The binder covers a largely hydrophobic patch on a proteasome assembly chaperone family protein from the TACK group of archaea. Two helical stretches form much of this surface, with neighbouring strands and loops completing it and several charged side chains among the nonpolar ones.

Target sequence: MGWMKIIELSKPLGAEIAIIGFPGVANVGEQVITYLVREKNAIPIARIYSEYLVFPNNMVGISVTEDGKFLLPSVSIFQLRDPPLLLVTSDVQPLAWGAMEIANEIMRILSGLGVRRVIVITGFVEESAAGKVIAFGTDNELLDAFLKANAVKEDLIKVVVGLAGSVLGMAKIRGIKSLVLSGVSPDYSPDPRAAKSVLLSLDAVFSLGLDFESLDRQIEEIDKIKSEILKEIERRLREEQGFQGEEIGSAEYVG

The binder is a nanobody (VHH), starting from this sequence: EVQLVESGGGVVQPGGSLRLSCAASGFTGLISRMYWYRQAAGIERELIASIGIFVGKKYVDSVKGRFTISRDNSENTMYLQMNSLRAEDTGLYYCAALEYSGGGTPREYLYWGQGTLVTVSS

Structure prediction before any mutation:
Amino acid sequence: MGWMKIIELSKPLGAEIAIIGFPGVANVGEQVITYLVREKNAIPIARIYSEYLVFPNNMVGISVTEDGKFLLPSVSIFQLRDPPLLLVTSDVQPLAWGAMEIANEIMRILSGLGVRRVIVITGFVEESAAGKVIAFGTDNELLDAFLKANAVKEDLIKVVVGLAGSVLGMAKIRGIKSLVLSGVSPDYSPDPRAAKSVLLSLDAVFSLGLDFESLDRQIEEIDKIKSEILKEIERRLREEQGFQGEEIGSAEYVG
Amino acid sequence: EVQLVESGGGVVQPGGSLRLSCAASGFTGLISRMYWYRQAAGIERELIASIGIFVGKKYVDSVKGRFTISRDNSENTMYLQMNSLRAEDTGLYYCAALEYSGGGTPREYLYWGQGTLVTVSS
Repeated sequence: MGWMKIIELSKPLGAEIAIIGFPGVANVGEQVITYLVREKNAIPIARIYSEYLVFPNNMVGISVTEDGKFLLPSVSIFQLRDPPLLLVTSDVQPLAWGAMEIANEIMRILSGLGVRRVIVITGFVEESAAGKVIAFGTDNELLDAFLKANAVKEDLIKVVVGLAGSVLGMAKIRGIKSLVLSGVSPDYSPDPRAAKSVLLSLDAVFSLGLDFESLDRQIEEIDKIKSEILKEIERRLREEQGFQGEEIGSAEYVG
Repeated sequence: EVQLVESGGGVVQPGGSLRLSCAASGFTGLISRMYWYRQAAGIERELIASIGIFVGKKYVDSVKGRFTISRDNSENTMYLQMNSLRAEDTGLYYCAALEYSGGGTPREYLYWGQGTLVTVSS
């Protein structure tokens, strides 16, 4: 059993449903929860600190904010009041051998706050299904609602890894019904378009009234950059009679 | 064809109870939220209660504790249990439903029923 500390930040209202997303594939899970917290002004109610919450490559330390504050990696739990929902995310993925202990503590806290059903947000890479939201799980009533919104039922996902998978496992052990919503991205790069697809489903089912203006601007900026890169690639290809040696991704290495 | 059909209205004495029903049919999208409105003679239509698909029951103060909204998602039916009725509860009670359609261009649309009359009199 590793070191773990739970800090209570405010008095929770509780909720029957928690929506959970962590850093992971195409960063869909974290992006969805962070957007909900910001746009709905969700209130932090608890943080979990653990020796298993470390930076990538097992690096122990703190992050330094732009204004010079020091932050330990944590799992954060937020309360949305209207409608009443609990929201969970984290700064990092835990060390693999600590993931189940952290997931068990998350589910213990959520169960004590009245949670009986969980929605776990993930990402999935599949170019042919990019833009879709895949839904599956043990909660048939939630599944039906999301399929009527804009999710699809496809048998593409065989394994849910990381803290998300550990939470699903702990939910099953506790008899808590679950639904996975997976935003599909064409590649592993952080994908705000995949995150938006999931947010649209959540907005429809829970009547959140989300404003997508800032997310749409982010998407438009990415599209503009891609278009400018493609135009530059086309210009260089038209000039390829000149010199061989301009290769995408083969720039001179300086070590 | 999309329809909302209210039923359960009638005449009742003060202190009595009624249960209103609203049956939704013909919807192909998600009914994300349903509403009860009330209209007394000479007064604008007033929202009195609403319910989300899984969470989010709301009531105006004048009915809180006396009225209970509920929803059966498998039957696409909403109910309003009205207890301890008062003369000022007399009016035409309307059901409304918000449909989300996620195909092509996502859109939300609010549908209305025709109403059911509740009369509370001595």

Residues are numbered sequentially along each chain, not by an antibody scheme. Every structure and binding verdict here comes from computation, and none from experiment. Each mutant is compared with the parent, meaning the best design so far.

The first mutant carries Leu30Phe in the binder's CDR1, where leucine rests against target Ala145, Lys148 and Val205. Predicted binding is far weaker, and the swap is dropped. No reliable pose emerges, so we can only infer that the ring is too bulky for this spot between the helices.

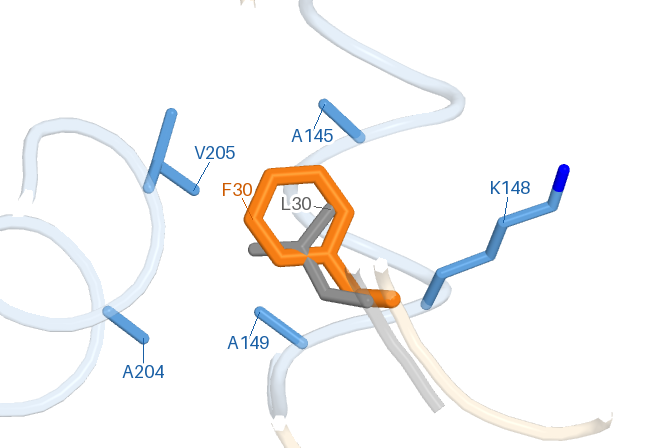
Leu30Phe, with the old side chain gray, the new one orange, and target Ala145, Lys148, Ala149, Ala204 and Val205 blue. Here and below, any dashes link polar atoms that lie close in one sampled model; the text follows the consensus of the predictions, so the two can differ.

In CDR3, Tyr100Phe removes the hydroxyl from a ring that touches target Ala149 and Ala204. Predicted binding is essentially unchanged, so the parent stays. Phenylalanine keeps both contacts, suggesting that the hydroxyl adds little.

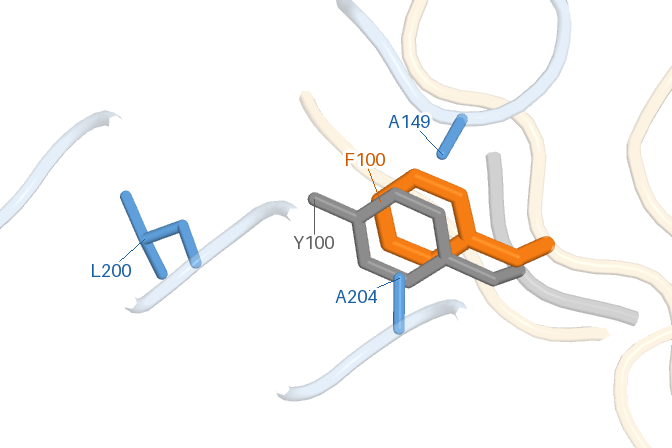
Tyr100Phe beside target Ala149, Leu200 and Ala204.

Leu30Val shortens the side chain that meets target Ala145, Lys148 and Val205. This mutant has stronger predicted binding and becomes the parent. Valine sits against target Ala145 and Ala149, and binder Ser32 gains a hydrogen bond to target Ser207. A smaller residue probably lets CDR1 settle closer, which also fits the phenylalanine result.

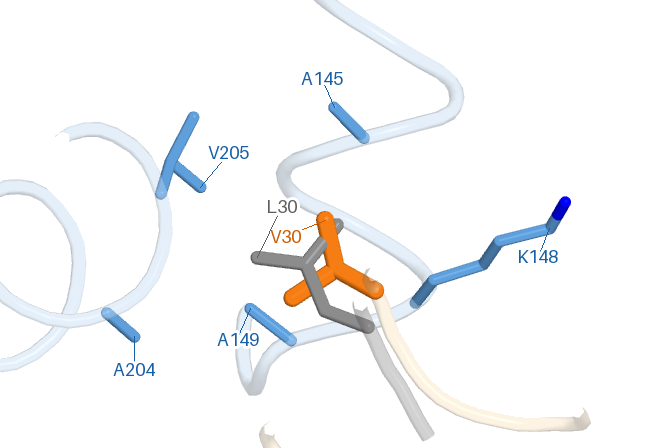
Leu30Val among target Ala145, Lys148, Ala149 and Val205.

Tyr100Ala removes the whole ring from its place against target Ala149 and Ala204. Predicted binding is stronger, and the swap joins Val30 in the parent. Alanine retains only the Ala204 contact, while binder Pro106 now reaches target Leu200. Either aromatic ring may have kept CDR3 from a better fit, so look beyond the swapped residue when judging a change.

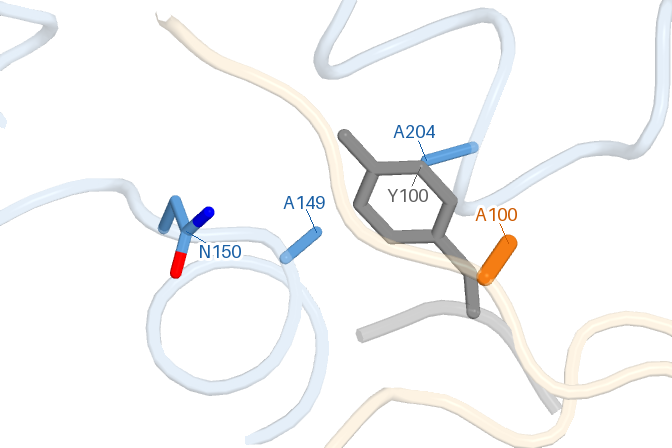
Tyr100Ala near target Ala149, Asn150 and Ala204.

Gly102Leu adds a side chain to a CDR3 residue whose backbone hydrogen-bonds to the target's Ala149 backbone and to its Asn150. The result is weaker predicted binding, and glycine stays. Leucine touches target Ala149, Leu200 and Ala204, but the hydrogen bonds disappear and binder Pro106 loses its contact with Leu200. The new hydrophobic packing apparently cannot repay those losses.

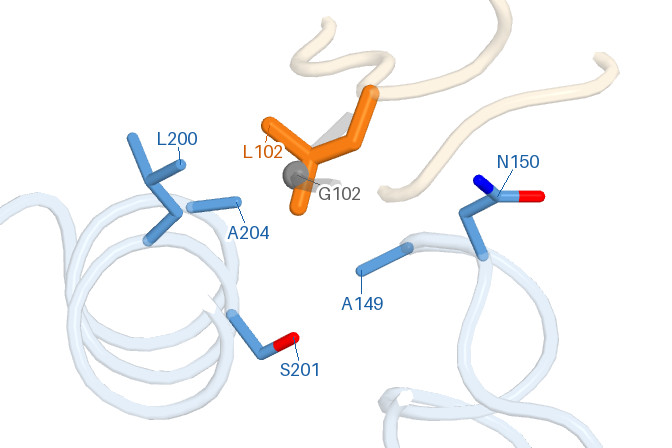
Gly102Leu with target Ala149, Asn150, Leu200 and Ala204.

The next mutant pairs Ile53Tyr in CDR2 with Leu98Lys in CDR3. The isoleucine leans on target Val205, while the leucine only grazes target Ser207. Predicted binding is weaker, and neither swap is kept. Tyrosine contacts target Ala145 instead, lysine finds no lasting partner, and binder Ser32 and Pro106 lose target Val205 and Leu200, respectively. Disturbed packing around Val205 is a plausible cause, though either swap could be responsible.

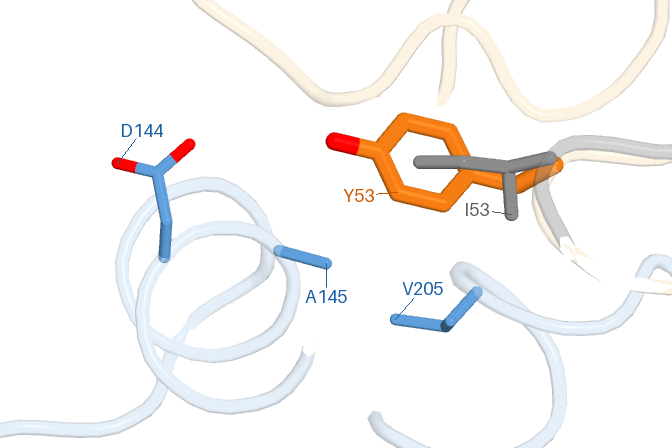
Ile53Tyr near target Asp144, Ala145 and Val205.

Gly56Met places a long side chain in CDR2, where glycine just brushes target Pro84. Binding is predicted to be much weaker, so the parent stands. The mutant cannot be placed on the target with confidence. The loop may need glycine's small size or its backbone freedom.

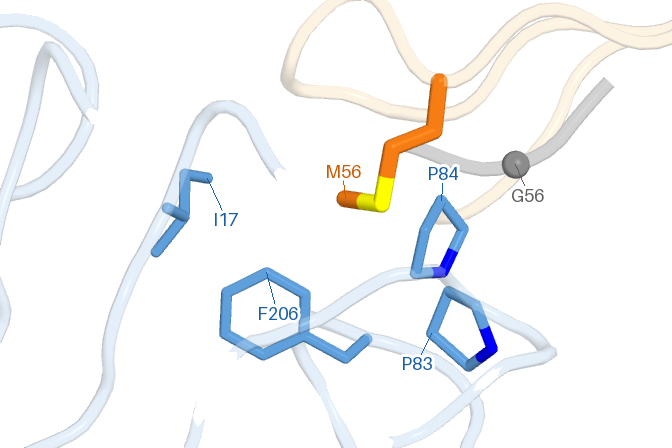
Gly56Met beside target Ile17, Pro83, Pro84 and Phe206.

Gly103Ser alters a CDR3 glycine in faint contact with target Ala149, Asn150 and Leu200. Predicted binding holds about level, and the swap is not adopted. Serine still skims Ala149 and Asn150, so this position seems to accept a small polar group without profiting from it.

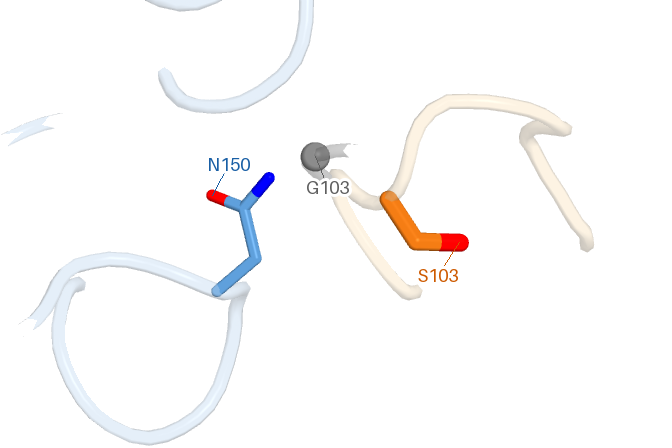
Gly103Ser next to target Asn150.

Val30Phe and Arg33Gln come together in CDR1. In the parent, valine nestles against target Ala145, Ala149 and Val205, and arginine hardly reaches target Ser207. The pair makes predicted binding far weaker and is discarded. There is no trustworthy pose to inspect. Phenylalanine at position 30 was already harmful alone, making it the likely culprit, although the glutamine may contribute.

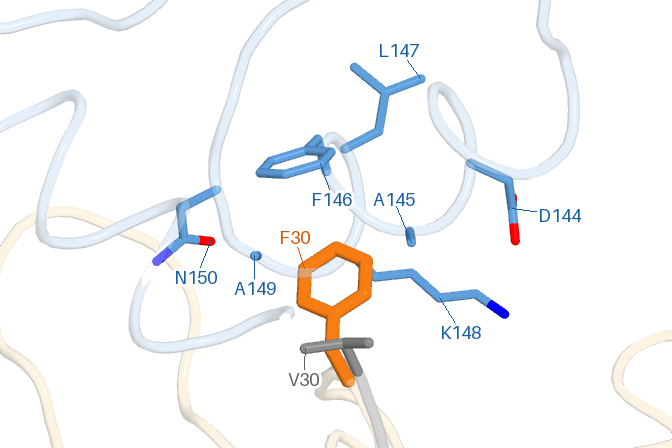
Val30Phe, with the mutant laid onto the parent's pose, near target Ala145, Lys148 and Ala149.

Ser32Ile puts a branched hydrophobic residue in place of the CDR1 serine lying against target Val205. Predicted binding is much weaker, and serine remains. The modelled complex is too uncertain to show new contacts. A hydrophobic neighbour does not guarantee room for a larger side chain, and crowding is a reasonable guess.

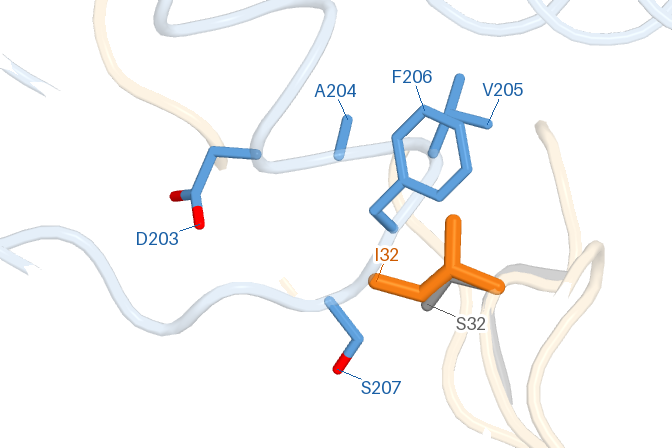
Ser32Ile, with the mutant overlaid on the parent's pose, beside target Ala204, Val205 and Ser207.

Phe54Met and Val55Leu change adjacent CDR2 residues. The phenylalanine lies among target Ile17, Arg117, Glu141, Leu142, Ala145, Val205 and Phe206, and the valine meets target Ile17, Pro83 and Phe206. Far weaker predicted binding follows, and both swaps are rejected. No convincing pose is found. Since both replacements are hydrophobic, shape probably matters here too, but their effects cannot be separated.

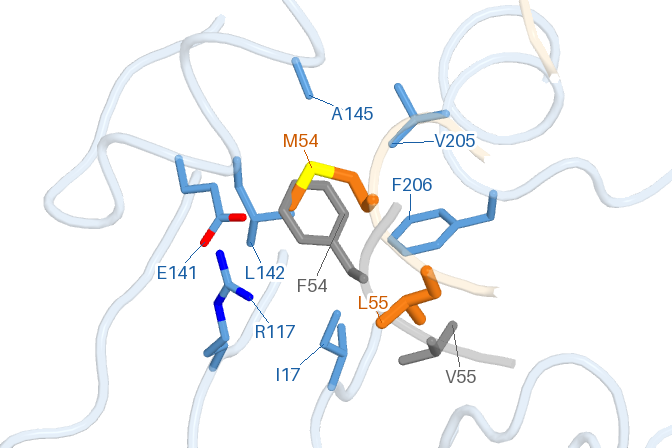
Phe54Met and Val55Leu among target Ile17, Arg117, Leu142, Val205 and Phe206.

Ser32Arg brings a long, positively charged side chain to the serine's place against target Val205. The parent is retained, as predicted binding is far weaker. The mutant has no dependable pose. Arginine and isoleucine differ chemically yet fare alike, which points to a size limit.

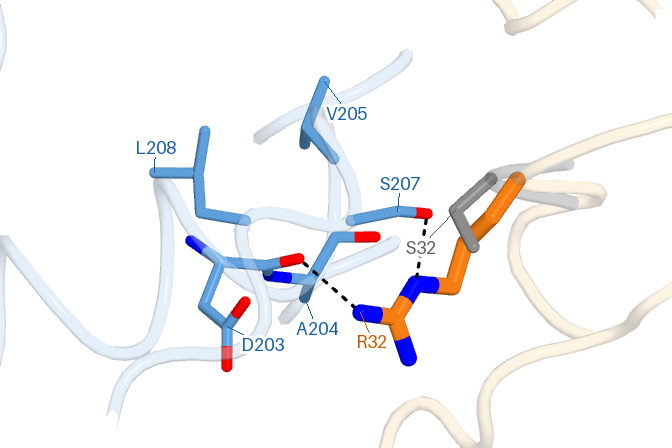
Ser32Arg near target Asp203, Val205 and Ser207.

Phe54His changes only the ring surrounded by target Ile17, Leu142, Val205, Phe206 and their neighbours. Predicted binding becomes much weaker, so phenylalanine stays. The binder's placement is again uncertain. Histidine is aromatic but smaller and more polar, and probably suits this mostly oily pocket poorly.

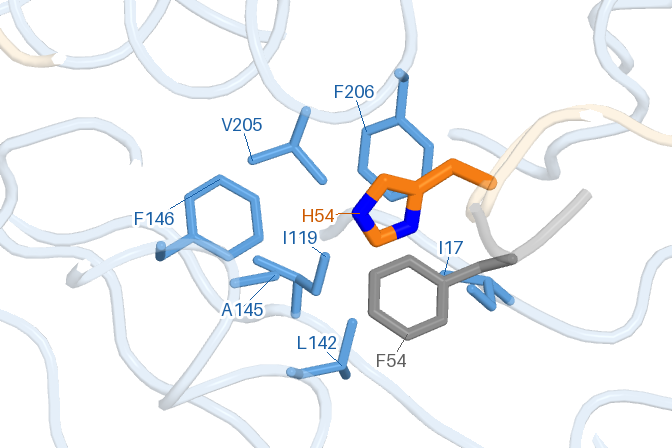
Phe54His, with the mutant laid onto the parent's pose, among target Ile17, Leu142, Val205 and Phe206.

Pro106Ala trims the CDR3 residue resting on target Leu200. There is little change in predicted binding, and the parent keeps proline. Alanine makes only glancing contact with Leu200, suggesting that neither this packing nor proline's rigidity is essential.

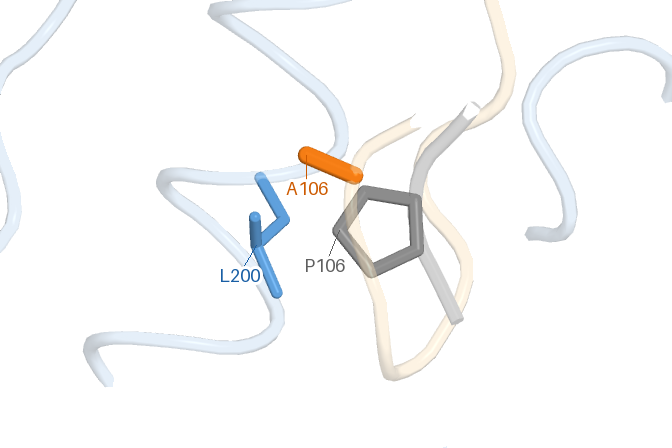
Pro106Ala beside target Leu200.

Gly56Val and Gly102Asn replace two binder glycines, one lightly touching target Pro84 and the other hydrogen-bonded through its backbone to target Ala149 and Asn150. Together they give far weaker predicted binding, and neither is carried forward. No credible pose results. Each position has already fared poorly with another side chain, so either or both may depend on glycine.

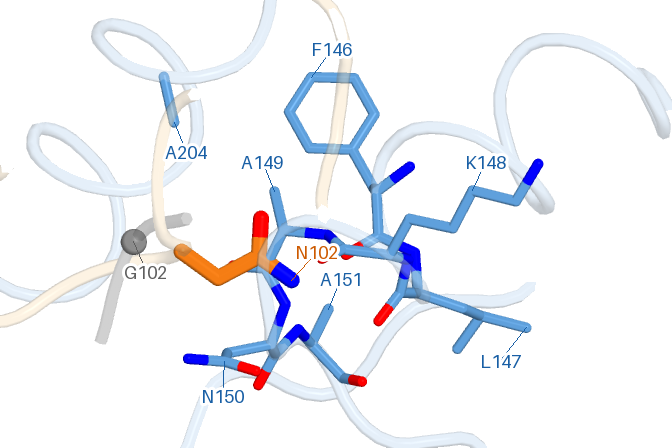
Gly102Asn, with the mutant overlaid on the parent's pose, near target Ala149, Asn150 and Ala204.

Gly29Tyr in CDR1 accompanies Pro106Leu in CDR3. The glycine grazes target Lys148, and the proline sits on target Leu200. Predicted binding is stronger, and both swaps enter the parent. Tyrosine still only brushes Lys148, while leucine lies against target Asp203 and Ala204, and binder Val30 gains contact with target Lys148. Leucine's reach, a small shift in CDR1, or both could explain the gain, as neither swap is tested alone.

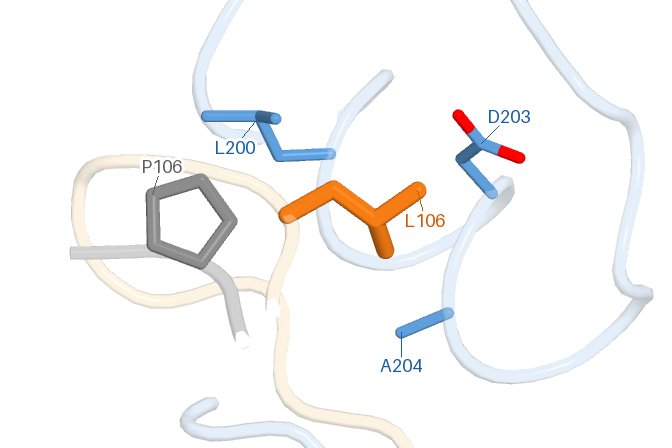
Pro106Leu with target Leu200, Asp203 and Ala204.

This mutant is the best design overall. It carries Gly29Tyr, Leu30Val, Tyr100Ala and Pro106Leu, its interface is confidently modelled, and its predicted binding is far stronger than that of the starting nanobody.

Final sequence: EVQLVESGGGVVQPGGSLRLSCAASGFTYVISRMYWYRQAAGIERELIASIGIFVGKKYVDSVKGRFTISRDNSENTMYLQMNSLRAEDTGLYYCAALEASGGGTLREYLYWGQGTLVTVSS

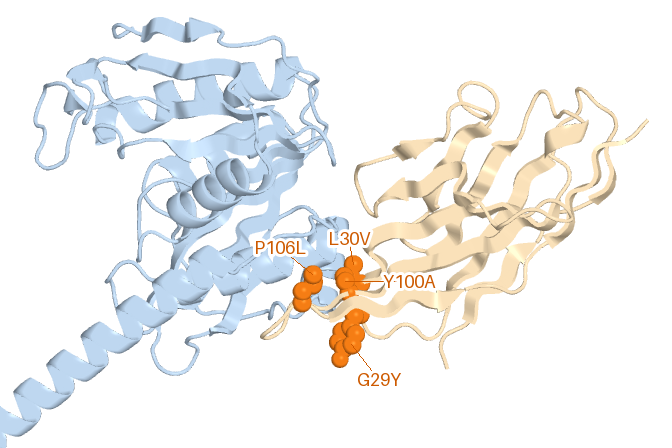
The whole final complex, with the target pale blue, the binder pale orange, and side chains that differ from the start as orange spheres.

Against this target, the predictions favor a hydrophobic CDR2 anchor: binder Phe54 in the pocket around target Ile17, Leu142, Val205 and Phe206, flanked by binder Ile53 and Val55. Two polar links appear in both the starting and final designs, though no swap tests them: a salt bridge from binder Lys58 to target Asp82, and a hydrogen bond from binder Asn73 to target Glu141.

Along the target's helices, the predictions favor compact binder residues, with valine at 30, serine at 32, alanine at 100, and glycine at 102 for its backbone hydrogen bond to target Ala149. Binder positions 103 and 106 are more tolerant, and Leu106 is favored in company with Tyr29. The changes to avoid are added bulk at binder positions 30 and 32, replacement of Gly56 or Gly102, a polar ring at 54, and the pairs Phe54Met with Val55Leu and Ile53Tyr with Leu98Lys.